Researcher: The target is a DUF2789 domain-containing protein from Pseudomonadota, possibly just one domain of it.

Target sequence: METPTHRMSHLFAQLGLPSDDEAIARFIQTHHPLAKGTLLHEAPFWTPAQAAFLCEEILEDADWAEVIDALNAELGPLG

Starting nanobody: QVQLQESGGGLVQPGGSLRLSCAASGRTVSDNSVSWFRQAPGKEREFVAVALFRLGKTFYADSVQGRFTVSRDDAKNTVYLQMNSLKPEDTAVYYCAIHRRGRSVLRPDYWGQGTQVTVSS

Predicted complex (target, then binder):
């Protein structure tokens, strides 16, 4: 039996978003790149509750922080 | 076991103010994130605010930003929602809630029973 882990799909589920690989890829394509200087949790496409979750977990939970950093890298500005 | 009890609801005129209380037991409010939700008749329950007390940050739904303020009294283990400039569309049953660490604000683990706020002439 697998134990729960902190993965990208679990992050999307916690945010209340479709969490399959295709949905995650579409989310990243839709919002990439974040505007220059935008912290992930400050992005305009989050609801306040989603922003609160991201803010809380990046500062409080190393396992979530690692997944959130990966999402930030996928959305990162290259320009 | 965590228990939450809201109080302070009532009838208030548009433009008025009201302070709701959320008394907690089984968890210390200062060590948790405490949120407020509301449910108007015929609508789904919606997010109002969350205080991330360990981080000193509070987030508000756009519809209440600037009018509602969350605070706490550690001696009473109680969280407050100060509601100013109230509008008829603020009429709802208000709930406080706590989510466990690592869980979404959108899916609280513990809920109060609710307190009715009615904004009407």
């Amino acid at each position: 039996m697998e134990t729960p882990t902190h993965r990208m799909s679990h992050l999307f589920a916690q945010l209340g978003l479709p969490s399959d690989d295709e949905a995650i890829a579409r989310f990243i394509q839709t919002h990439h790149p974040l505007a220059k200087g935008t912290l992930l949790h400050e992005a305009p496409f989050w609801t306040p509750a989603q922003a609160a979750f991201l803010c809380e977990e990046i500062l409080e939970d190393a396992d979530w922080a690692e997944v959130i950093d990966a999402l930030n890298a996928e959305l990162g500005p290259l320009g | 076991q965590v228990q939450l009890q809201e109080s302070g609801g009532g009838l208030v005129q548009p433009g008025g103010s009201l302070r709701l209380s959320c008394a907690a037991s089984g968890r210390t409010v200062s060590d948790n994130s405490v949120s407020w939700f509301r449910q108007a008749p015929g609508k789904e329950r919606e997010f109002v605010a969350v205080a991330l007390f360990r981080l000193g940050k509070t987030f508000y739904a756009d519809s209440v930003q600037g009018r509602f303020t969350v605070s706490r009294d550690d001696a009473k283990n109680t969280v407050y929602l100060q509601m100013n400039s109230l509008k008829p569309e603020d009429t709802a049953v208000y709930y406080c809630a706590i989510h466990r660490r690592g869980r979404s604000v959108l899916r609280p683990d513990y809920w109060g029973q609710g307190t009715q706020v009615t904004v009407s002439s």

How does the nanobody sit?

Modeller: All structures and binding outcomes here are predictions from a modelled interface, not measurements. Numbering is sequential along each chain, without an antibody scheme.

The site is mostly helical. The binder's Ser33 in CDR1 and His99 in CDR3 hydrogen-bond to target Glu56. In CDR2, Arg54 forms a salt bridge with target Glu60, while Leu52, Leu55, Lys57 and Phe59 gather around target Cys55. Framework Phe47 rests on target Pro48 and Ala49. The rest of CDR3 reaches the target's Ala13 to Leu15, Ala49, Glu57, Glu60 and Trp64. Each round is compared with the parent, the best design so far.

Researcher: Would L55Y+R107V make binding worse or better?

Modeller: Better, by prediction, so this becomes the parent. Leu55 lay against target Cys55, Glu56 and Leu59; tyrosine covers Leu59 and Glu60 and hydrogen-bonds to the latter. Binder Lys57 also gains contact with Leu59. In CDR3, valine gives up Arg107's hydrogen bond to the target's Ala13 backbone. The ring is the likelier source of the gain, though the mutations are not separated.

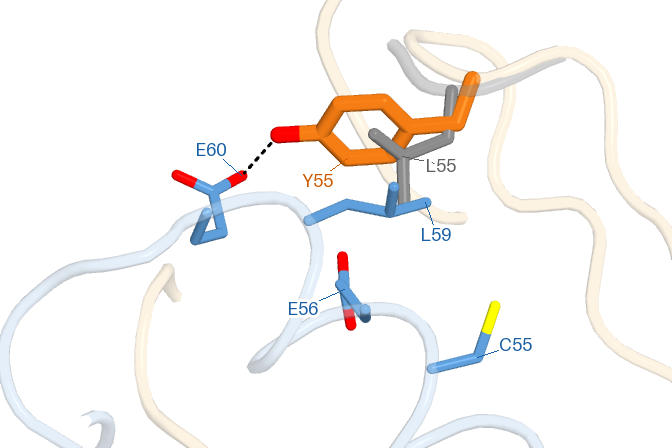
L55Y beside target Cys55, Glu56, Leu59 and Glu60, with the old side chain gray, the new one orange and target residues blue. These views use one predicted model apiece and draw its polar contacts as dashes; the text counts only contacts that most of the models share.

Researcher: What is the expected outcome of Y55R+V107I?

Modeller: Binding is likely much impaired. Arginine only grazes target Leu59 and loses tyrosine's contacts with Glu60, despite the complementary charge. Neither residue at 107 holds a steady contact, so the missing ring probably matters more.

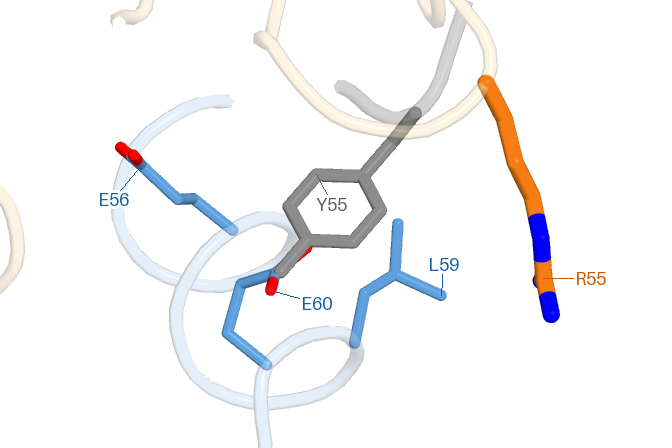
Y55R near target Glu56, Leu59 and Glu60.

Researcher: Does H99N+G102H weaken or strengthen the association?

Modeller: It is predicted to weaken it greatly, with no reliable pose. In the parent, His99 hydrogen-bonds to target Glu56, and Gly102's backbone to target Trp64. Asparagine may not reach as far, and histidine may crowd a spot that suits glycine.

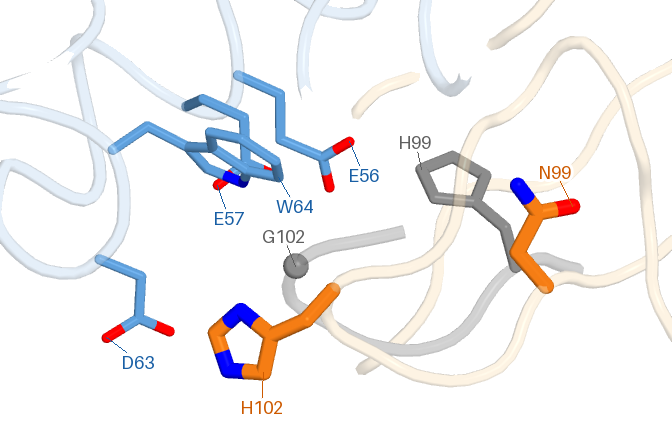
H99N and G102H with target Glu56, Glu57, Asp63 and Trp64.

Researcher: Should Y55E+G102D keep, gain or lose binding?

Modeller: It is likely to lose a great deal, and its placement is uncertain. Glutamate replaces the ring lying on target Leu59 and Glu60, and aspartate replaces the glycine bonded to Trp64. Both add negative charge near an acidic helix, so repulsion is plausible.

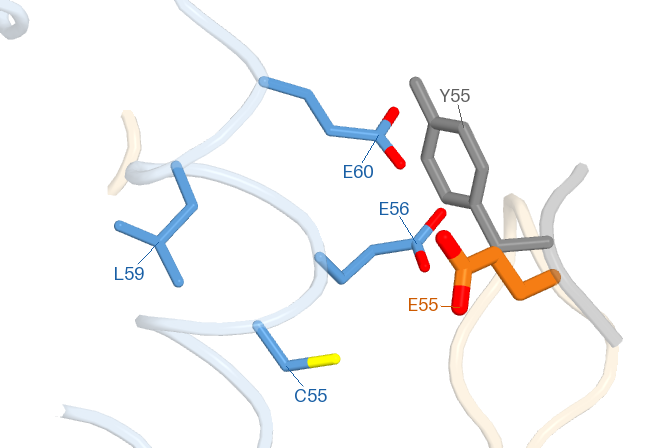
Y55E alongside target Cys55, Glu56, Leu59 and Glu60.

Researcher: How does N32S+R103Y fare against the parent?

Modeller: It fares better in the prediction and is carried forward. Position 32 in CDR1 makes no steady contact either way. Arg103 in CDR3 brushed target Gln14, Phe53 and Glu57; tyrosine brushes those and Glu56. Binder Lys57 loses contact with target Cys55. These contacts do not explain the gain.

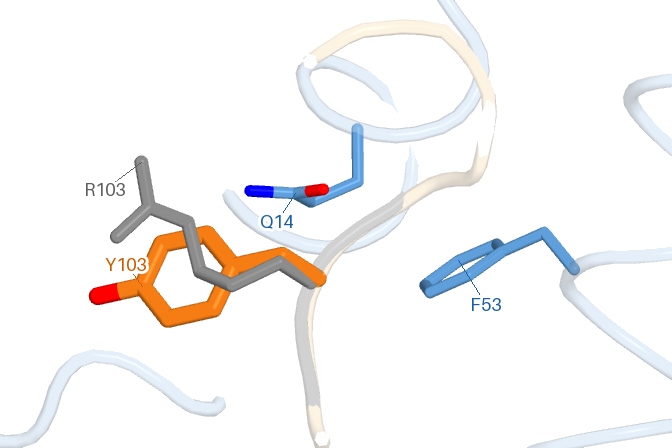
R103Y near target Gln14 and Phe53.

Researcher: I need a binder at least as good as the parent. Does R54F+Y55N clear that bar?

Modeller: No, it is predicted to fall far short, without a dependable pose. Phenylalanine cannot make Arg54's salt bridge to target Glu60, and asparagine lacks Tyr55's broad face for Leu59 and Glu60. Two holds on the same glutamate are altered together.

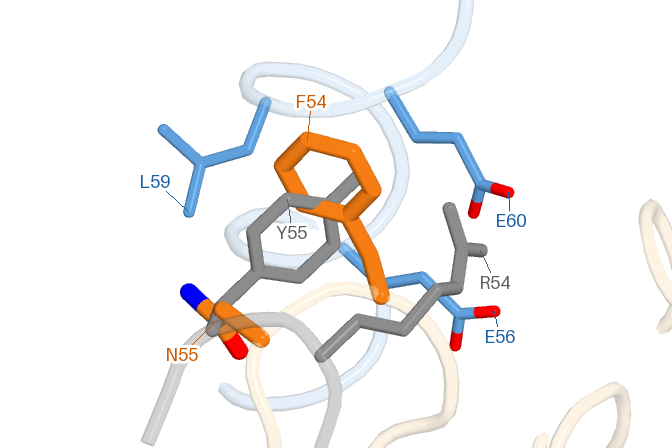
R54F and Y55N with target Glu56, Leu59 and Glu60.

Researcher: Would Y55V+V105I be worse or better?

Modeller: Much worse, as modelled. Valine still touches target Leu59 but no longer reaches Glu60. In CDR3, Val105 sat on target Ala49, whereas isoleucine meets Ala52. Binder Leu52 gains contacts, but His99 loses its bond to target Glu56 and Ser104 leaves target Phe53, suggesting a shifted fit.

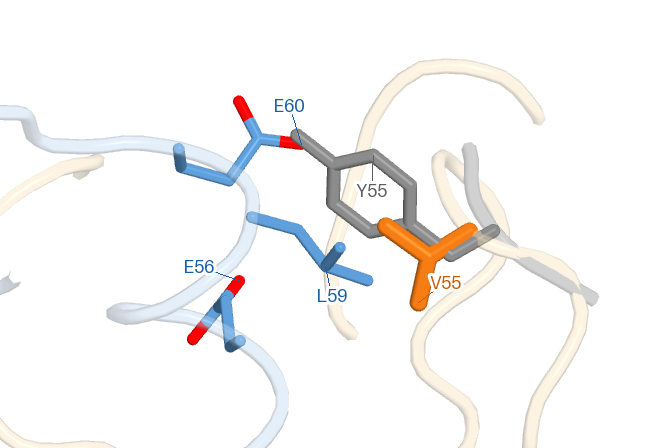
Y55V beside target Glu56, Leu59 and Glu60.

Researcher: What outcome is expected for Y55F+V107Y?

Modeller: Binding is likely improved, making this the new parent. Phenylalanine keeps the packing on target Leu59 and Glu60 without tyrosine's hydrogen bond, so the ring seems to matter more than the hydroxyl. Val107 only skimmed target Gln14; tyrosine lies against it and hydrogen-bonds to the Ala13 backbone. Binder Leu106 also picks up target Leu15. That fuller CDR3 contact may account for the gain.

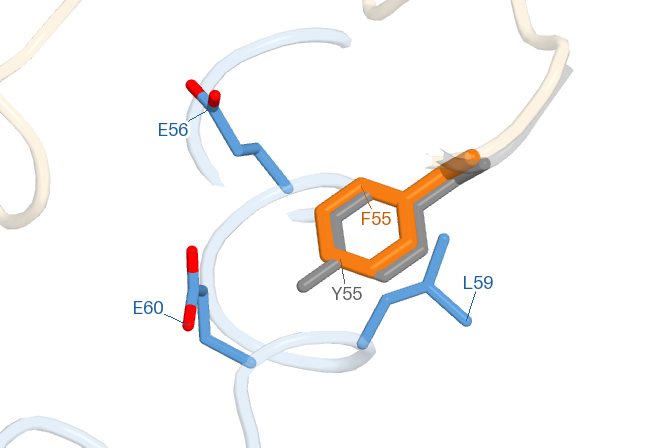
Y55F next to target Glu56, Leu59 and Glu60.

Researcher: Does S104D+L106E strengthen or weaken the association?

Modeller: The prediction is a severe weakening, with no settled pose. Ser104 makes two hydrogen bonds with target Gln14 and touches Phe53, while Leu106 rests on target Leu15 and Ala49. Placing carboxylates against these largely nonpolar surfaces probably costs them favorable contact with water.

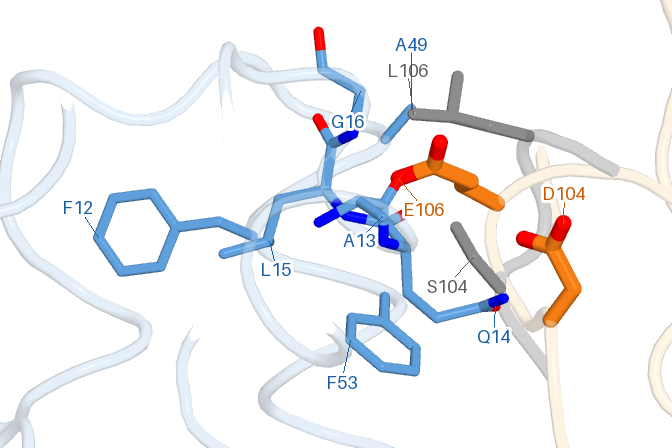
S104D and L106E overlaid on the parent's pose, with target residues including Gln14, Leu15, Ala49 and Phe53.

Researcher: Is F59L+S104I expected to keep, gain or lose binding?

Modeller: To lose it heavily, and no trustworthy pose emerges. Phe59 covers target Ala51, Ala52 and Cys55, a patch that leucine may fill less well. Isoleucine is bulkier than Ser104 and has no hydroxyl to offer target Gln14.

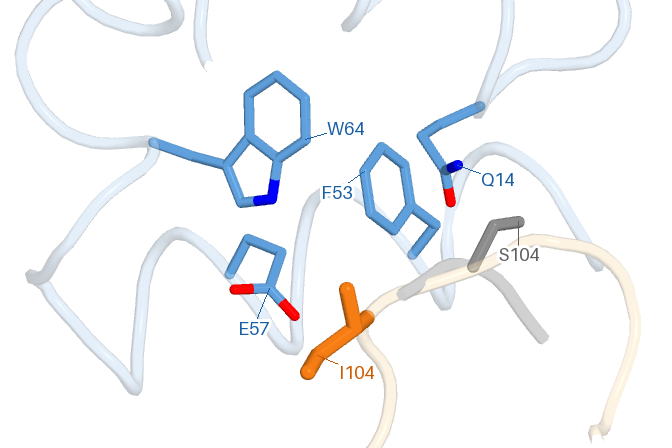
S104I overlaid on the parent's pose, with target Gln14, Phe53, Glu57 and Trp64.

Researcher: How does F55R+Y103A compare with the parent?

Modeller: It is predicted to fare far worse, with its position unresolved. Arginine again displaces the ring on target Leu59 and Glu60, and alanine strips away Tyr103's light contacts. Both variants with Arg55 do badly, which points toward that mutation without isolating it.

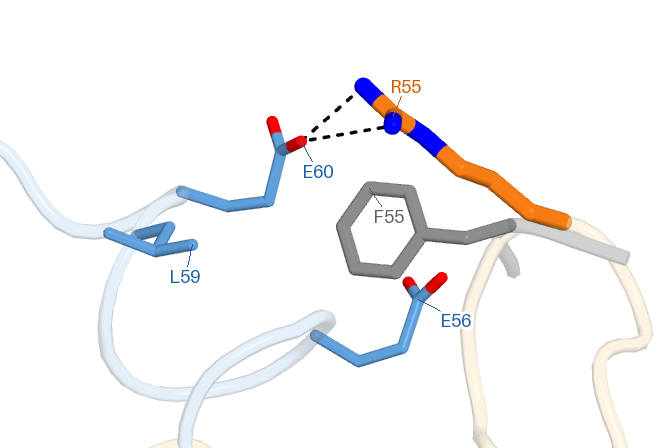
F55R with target Glu56, Leu59 and Glu60.

Researcher: Does L52D+G102L at least match the parent?

Modeller: No, predicted binding falls far below it, and the pose is unreliable. Leu52 lies against target Glu56, where aspartate would put like charges together. Leucine adds bulk where Gly102's backbone bonds to target Trp64. Histidine, aspartate and leucine at 102 all accompany large losses, consistent with little room there.

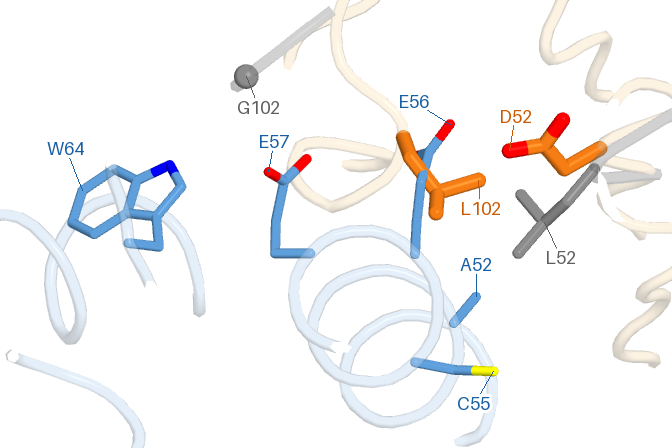
L52D and G102L overlaid on the parent's pose, with target Ala52, Cys55, Glu56, Glu57 and Trp64.

Researcher: Would L106Q+Y107L make binding worse or better?

Modeller: Far worse, by prediction, with no clear placement. Glutamine brings a polar group to Leu106's nonpolar seat on target Leu15 and Ala49. Leucine lacks the ring and hydroxyl of Tyr107, which engages target Gln14 and Ala13. Either could loosen this end of CDR3.

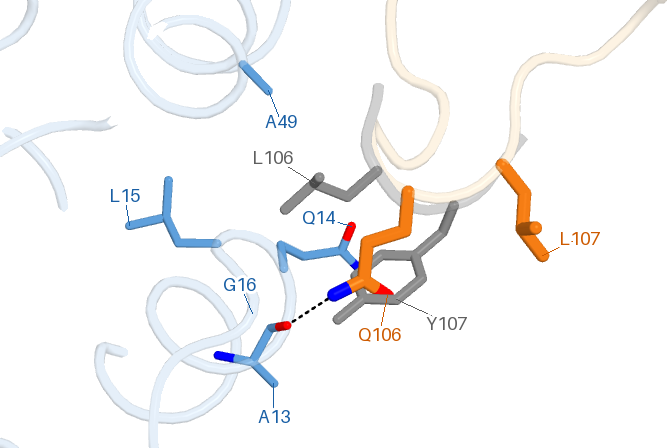
L106Q and Y107L near target Ala13, Gln14, Leu15, Gly16 and Ala49.

Researcher: What is the expected result of R54K+F59Y?

Modeller: Binding is likely much impaired, and the pose is uncertain, although both mutations are conservative. Lysine keeps Arg54's charge but may miss its geometry with target Glu60. Tyrosine adds a hydroxyl that may not suit Phe59's patch of target Ala51, Ala52 and Cys55.

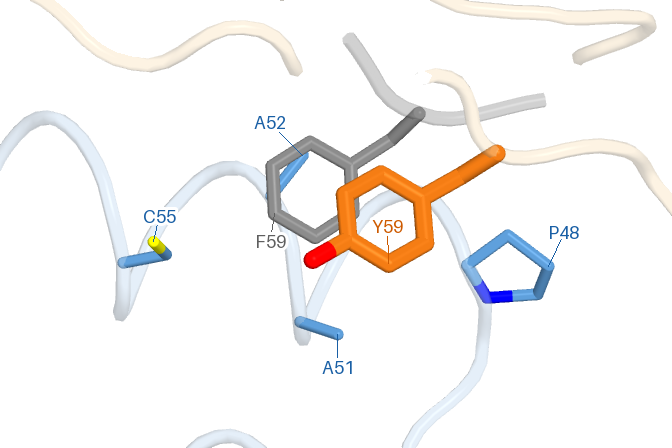
F59Y beside target Pro48, Ala51, Ala52 and Cys55.

Researcher: Does F59W+Y103V weaken or strengthen the association?

Modeller: It weakens it sharply in the prediction, leaving no credible pose. Tryptophan may be too large for Phe59's place on the target helix. Valine also removes the Tyr103 ring that brushes target Gln14 and Phe53, so the cause is unclear.

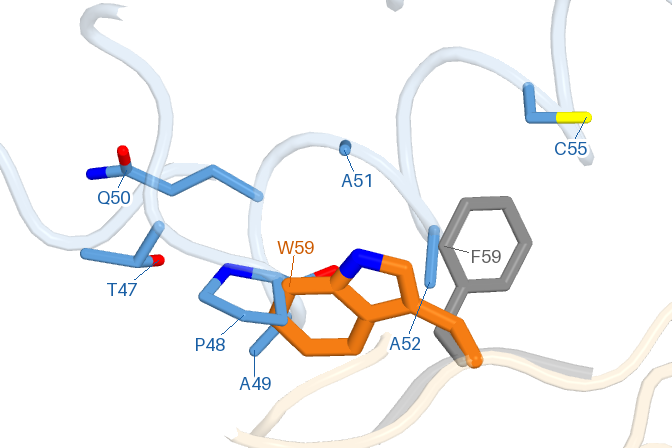
F59W overlaid on the parent's pose, with target residues including Pro48, Ala51, Ala52 and Cys55.

Researcher: Should F59R+S104D keep, gain or lose binding?

Modeller: A large loss is likely, with no firm placement. Arginine puts a charge where Phe59 covers the target's alanines and cysteine, and aspartate puts one where Ser104 meets target Gln14 and Phe53. Neither spot appears to offer a compensating charge.

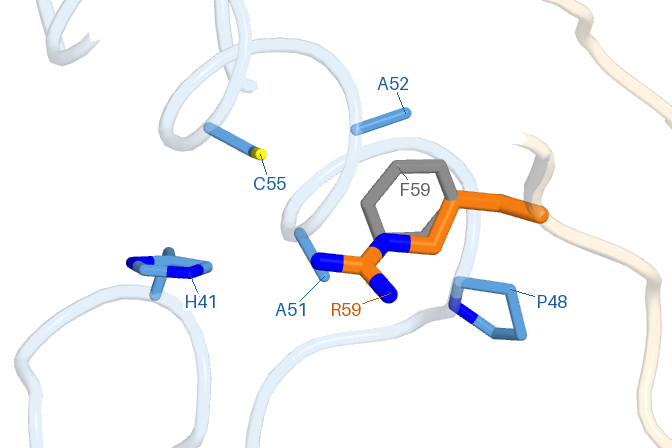
F59R overlaid on the parent's pose, with target His41, Pro48, Ala51, Ala52 and Cys55.

Researcher: How does F59L+Y107R fare?

Modeller: Far worse, as predicted, and without a reliable pose. Arginine replaces the tyrosine on target Gln14, but it did bond to Ala13 in the starting design. Suspicion therefore leans toward losing Phe59's ring from target Ala51, Ala52 and Cys55.

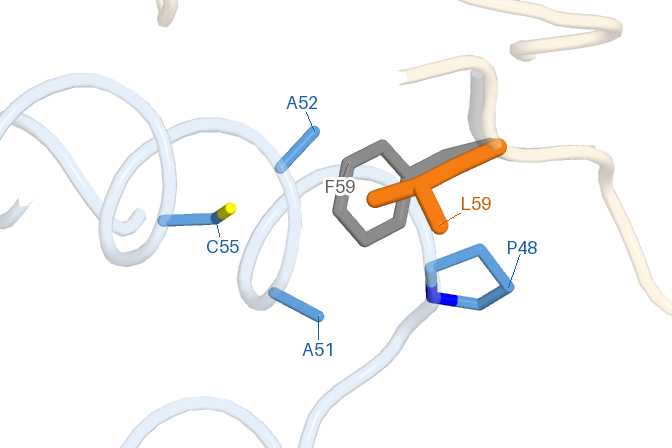
F59L overlaid on the parent's pose, with target Pro48, Ala51, Ala52 and Cys55.

Researcher: Is S104T+Y107F at least as good as the parent?

Modeller: No, it is expected to fall far short. Threonine keeps Ser104's contact with target Phe53 but loses both hydrogen bonds with Gln14. Phenylalanine still lies on Gln14 but drops Tyr107's bond to Ala13. Binder Gly102 also loses its bond to target Trp64. New packing by binder Lys57 and Val105 apparently cannot compensate.

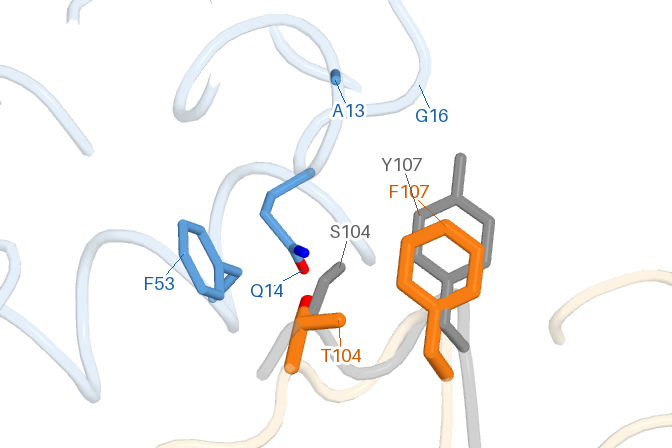
S104T and Y107F with target Ala13, Gln14, Gly16 and Phe53.

Researcher: Would S33V+Y103R be worse or better?

Modeller: Much worse, by prediction, with the pose in doubt. Valine cannot make Ser33's hydrogen bond to target Glu56. Arginine replaces the lightly touching Tyr103, reversing part of an earlier gain, but earlier parents tolerated it, so the lost hydroxyl at 33 may matter more.

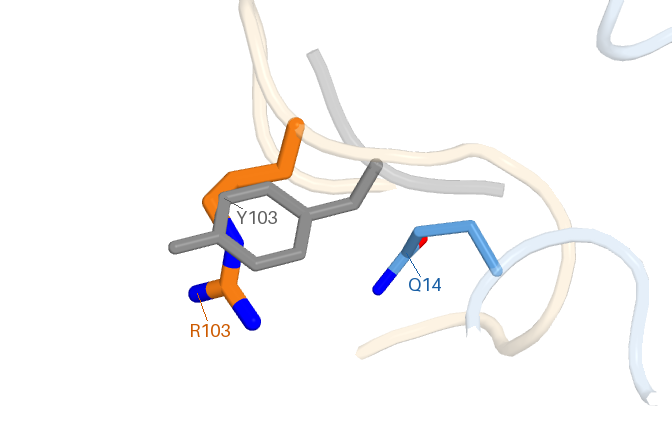
Y103R overlaid on the parent's pose, near target Gln14.

Researcher: Which design is best overall?

Modeller: The one from the Y55F+V107Y round, which carries N32S+L55F+R103Y+R107Y relative to the start. It is predicted to bind far better than the starting nanobody, with a confidently modelled interface.

Final sequence: QVQLQESGGGLVQPGGSLRLSCAASGRTVSDSSVSWFRQAPGKEREFVAVALFRFGKTFYADSVQGRFTVSRDDAKNTVYLQMNSLKPEDTAVYYCAIHRRGYSVLYPDYWGQGTQVTVSS

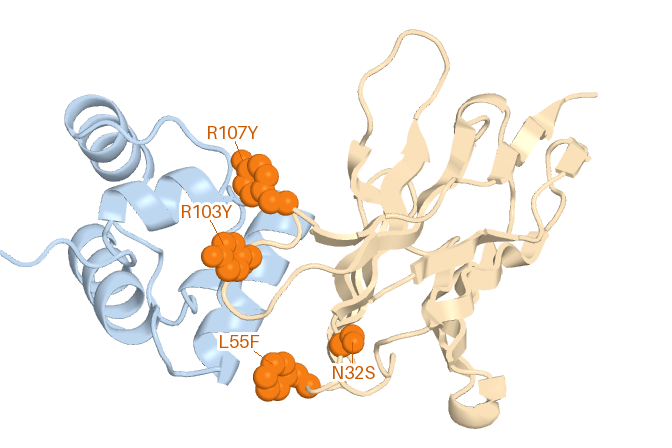
The final complex, with the target pale blue, the binder pale orange and side chains that differ from the start as orange spheres.

Researcher: What does this target want from a binder?

Modeller: Mutations came in pairs, so individual preferences are inferences. In CDR2, the predictions favor an aromatic ring at 55 over target Leu59 and Glu60, Arg54 paired with Glu60, and phenylalanine at 59 on Ala51, Ala52 and Cys55. They favor keeping Ser33 and His99 as hydrogen-bond partners for target Glu56, with Leu52 alongside.

In CDR3, they favor glycine at 102 by target Trp64, serine at 104 for Gln14, nonpolar Val105 and Leu106 at Ala49, and tyrosine at 107 for Ala13 and Gln14. Tyr103 accompanies a gain, for unclear reasons.

They disfavor acidic side chains near the target's glutamates, charges on its nonpolar patches and added bulk at 102 or 104. Even conservative swaps at 54, 59, 104 and 107 come with large predicted losses.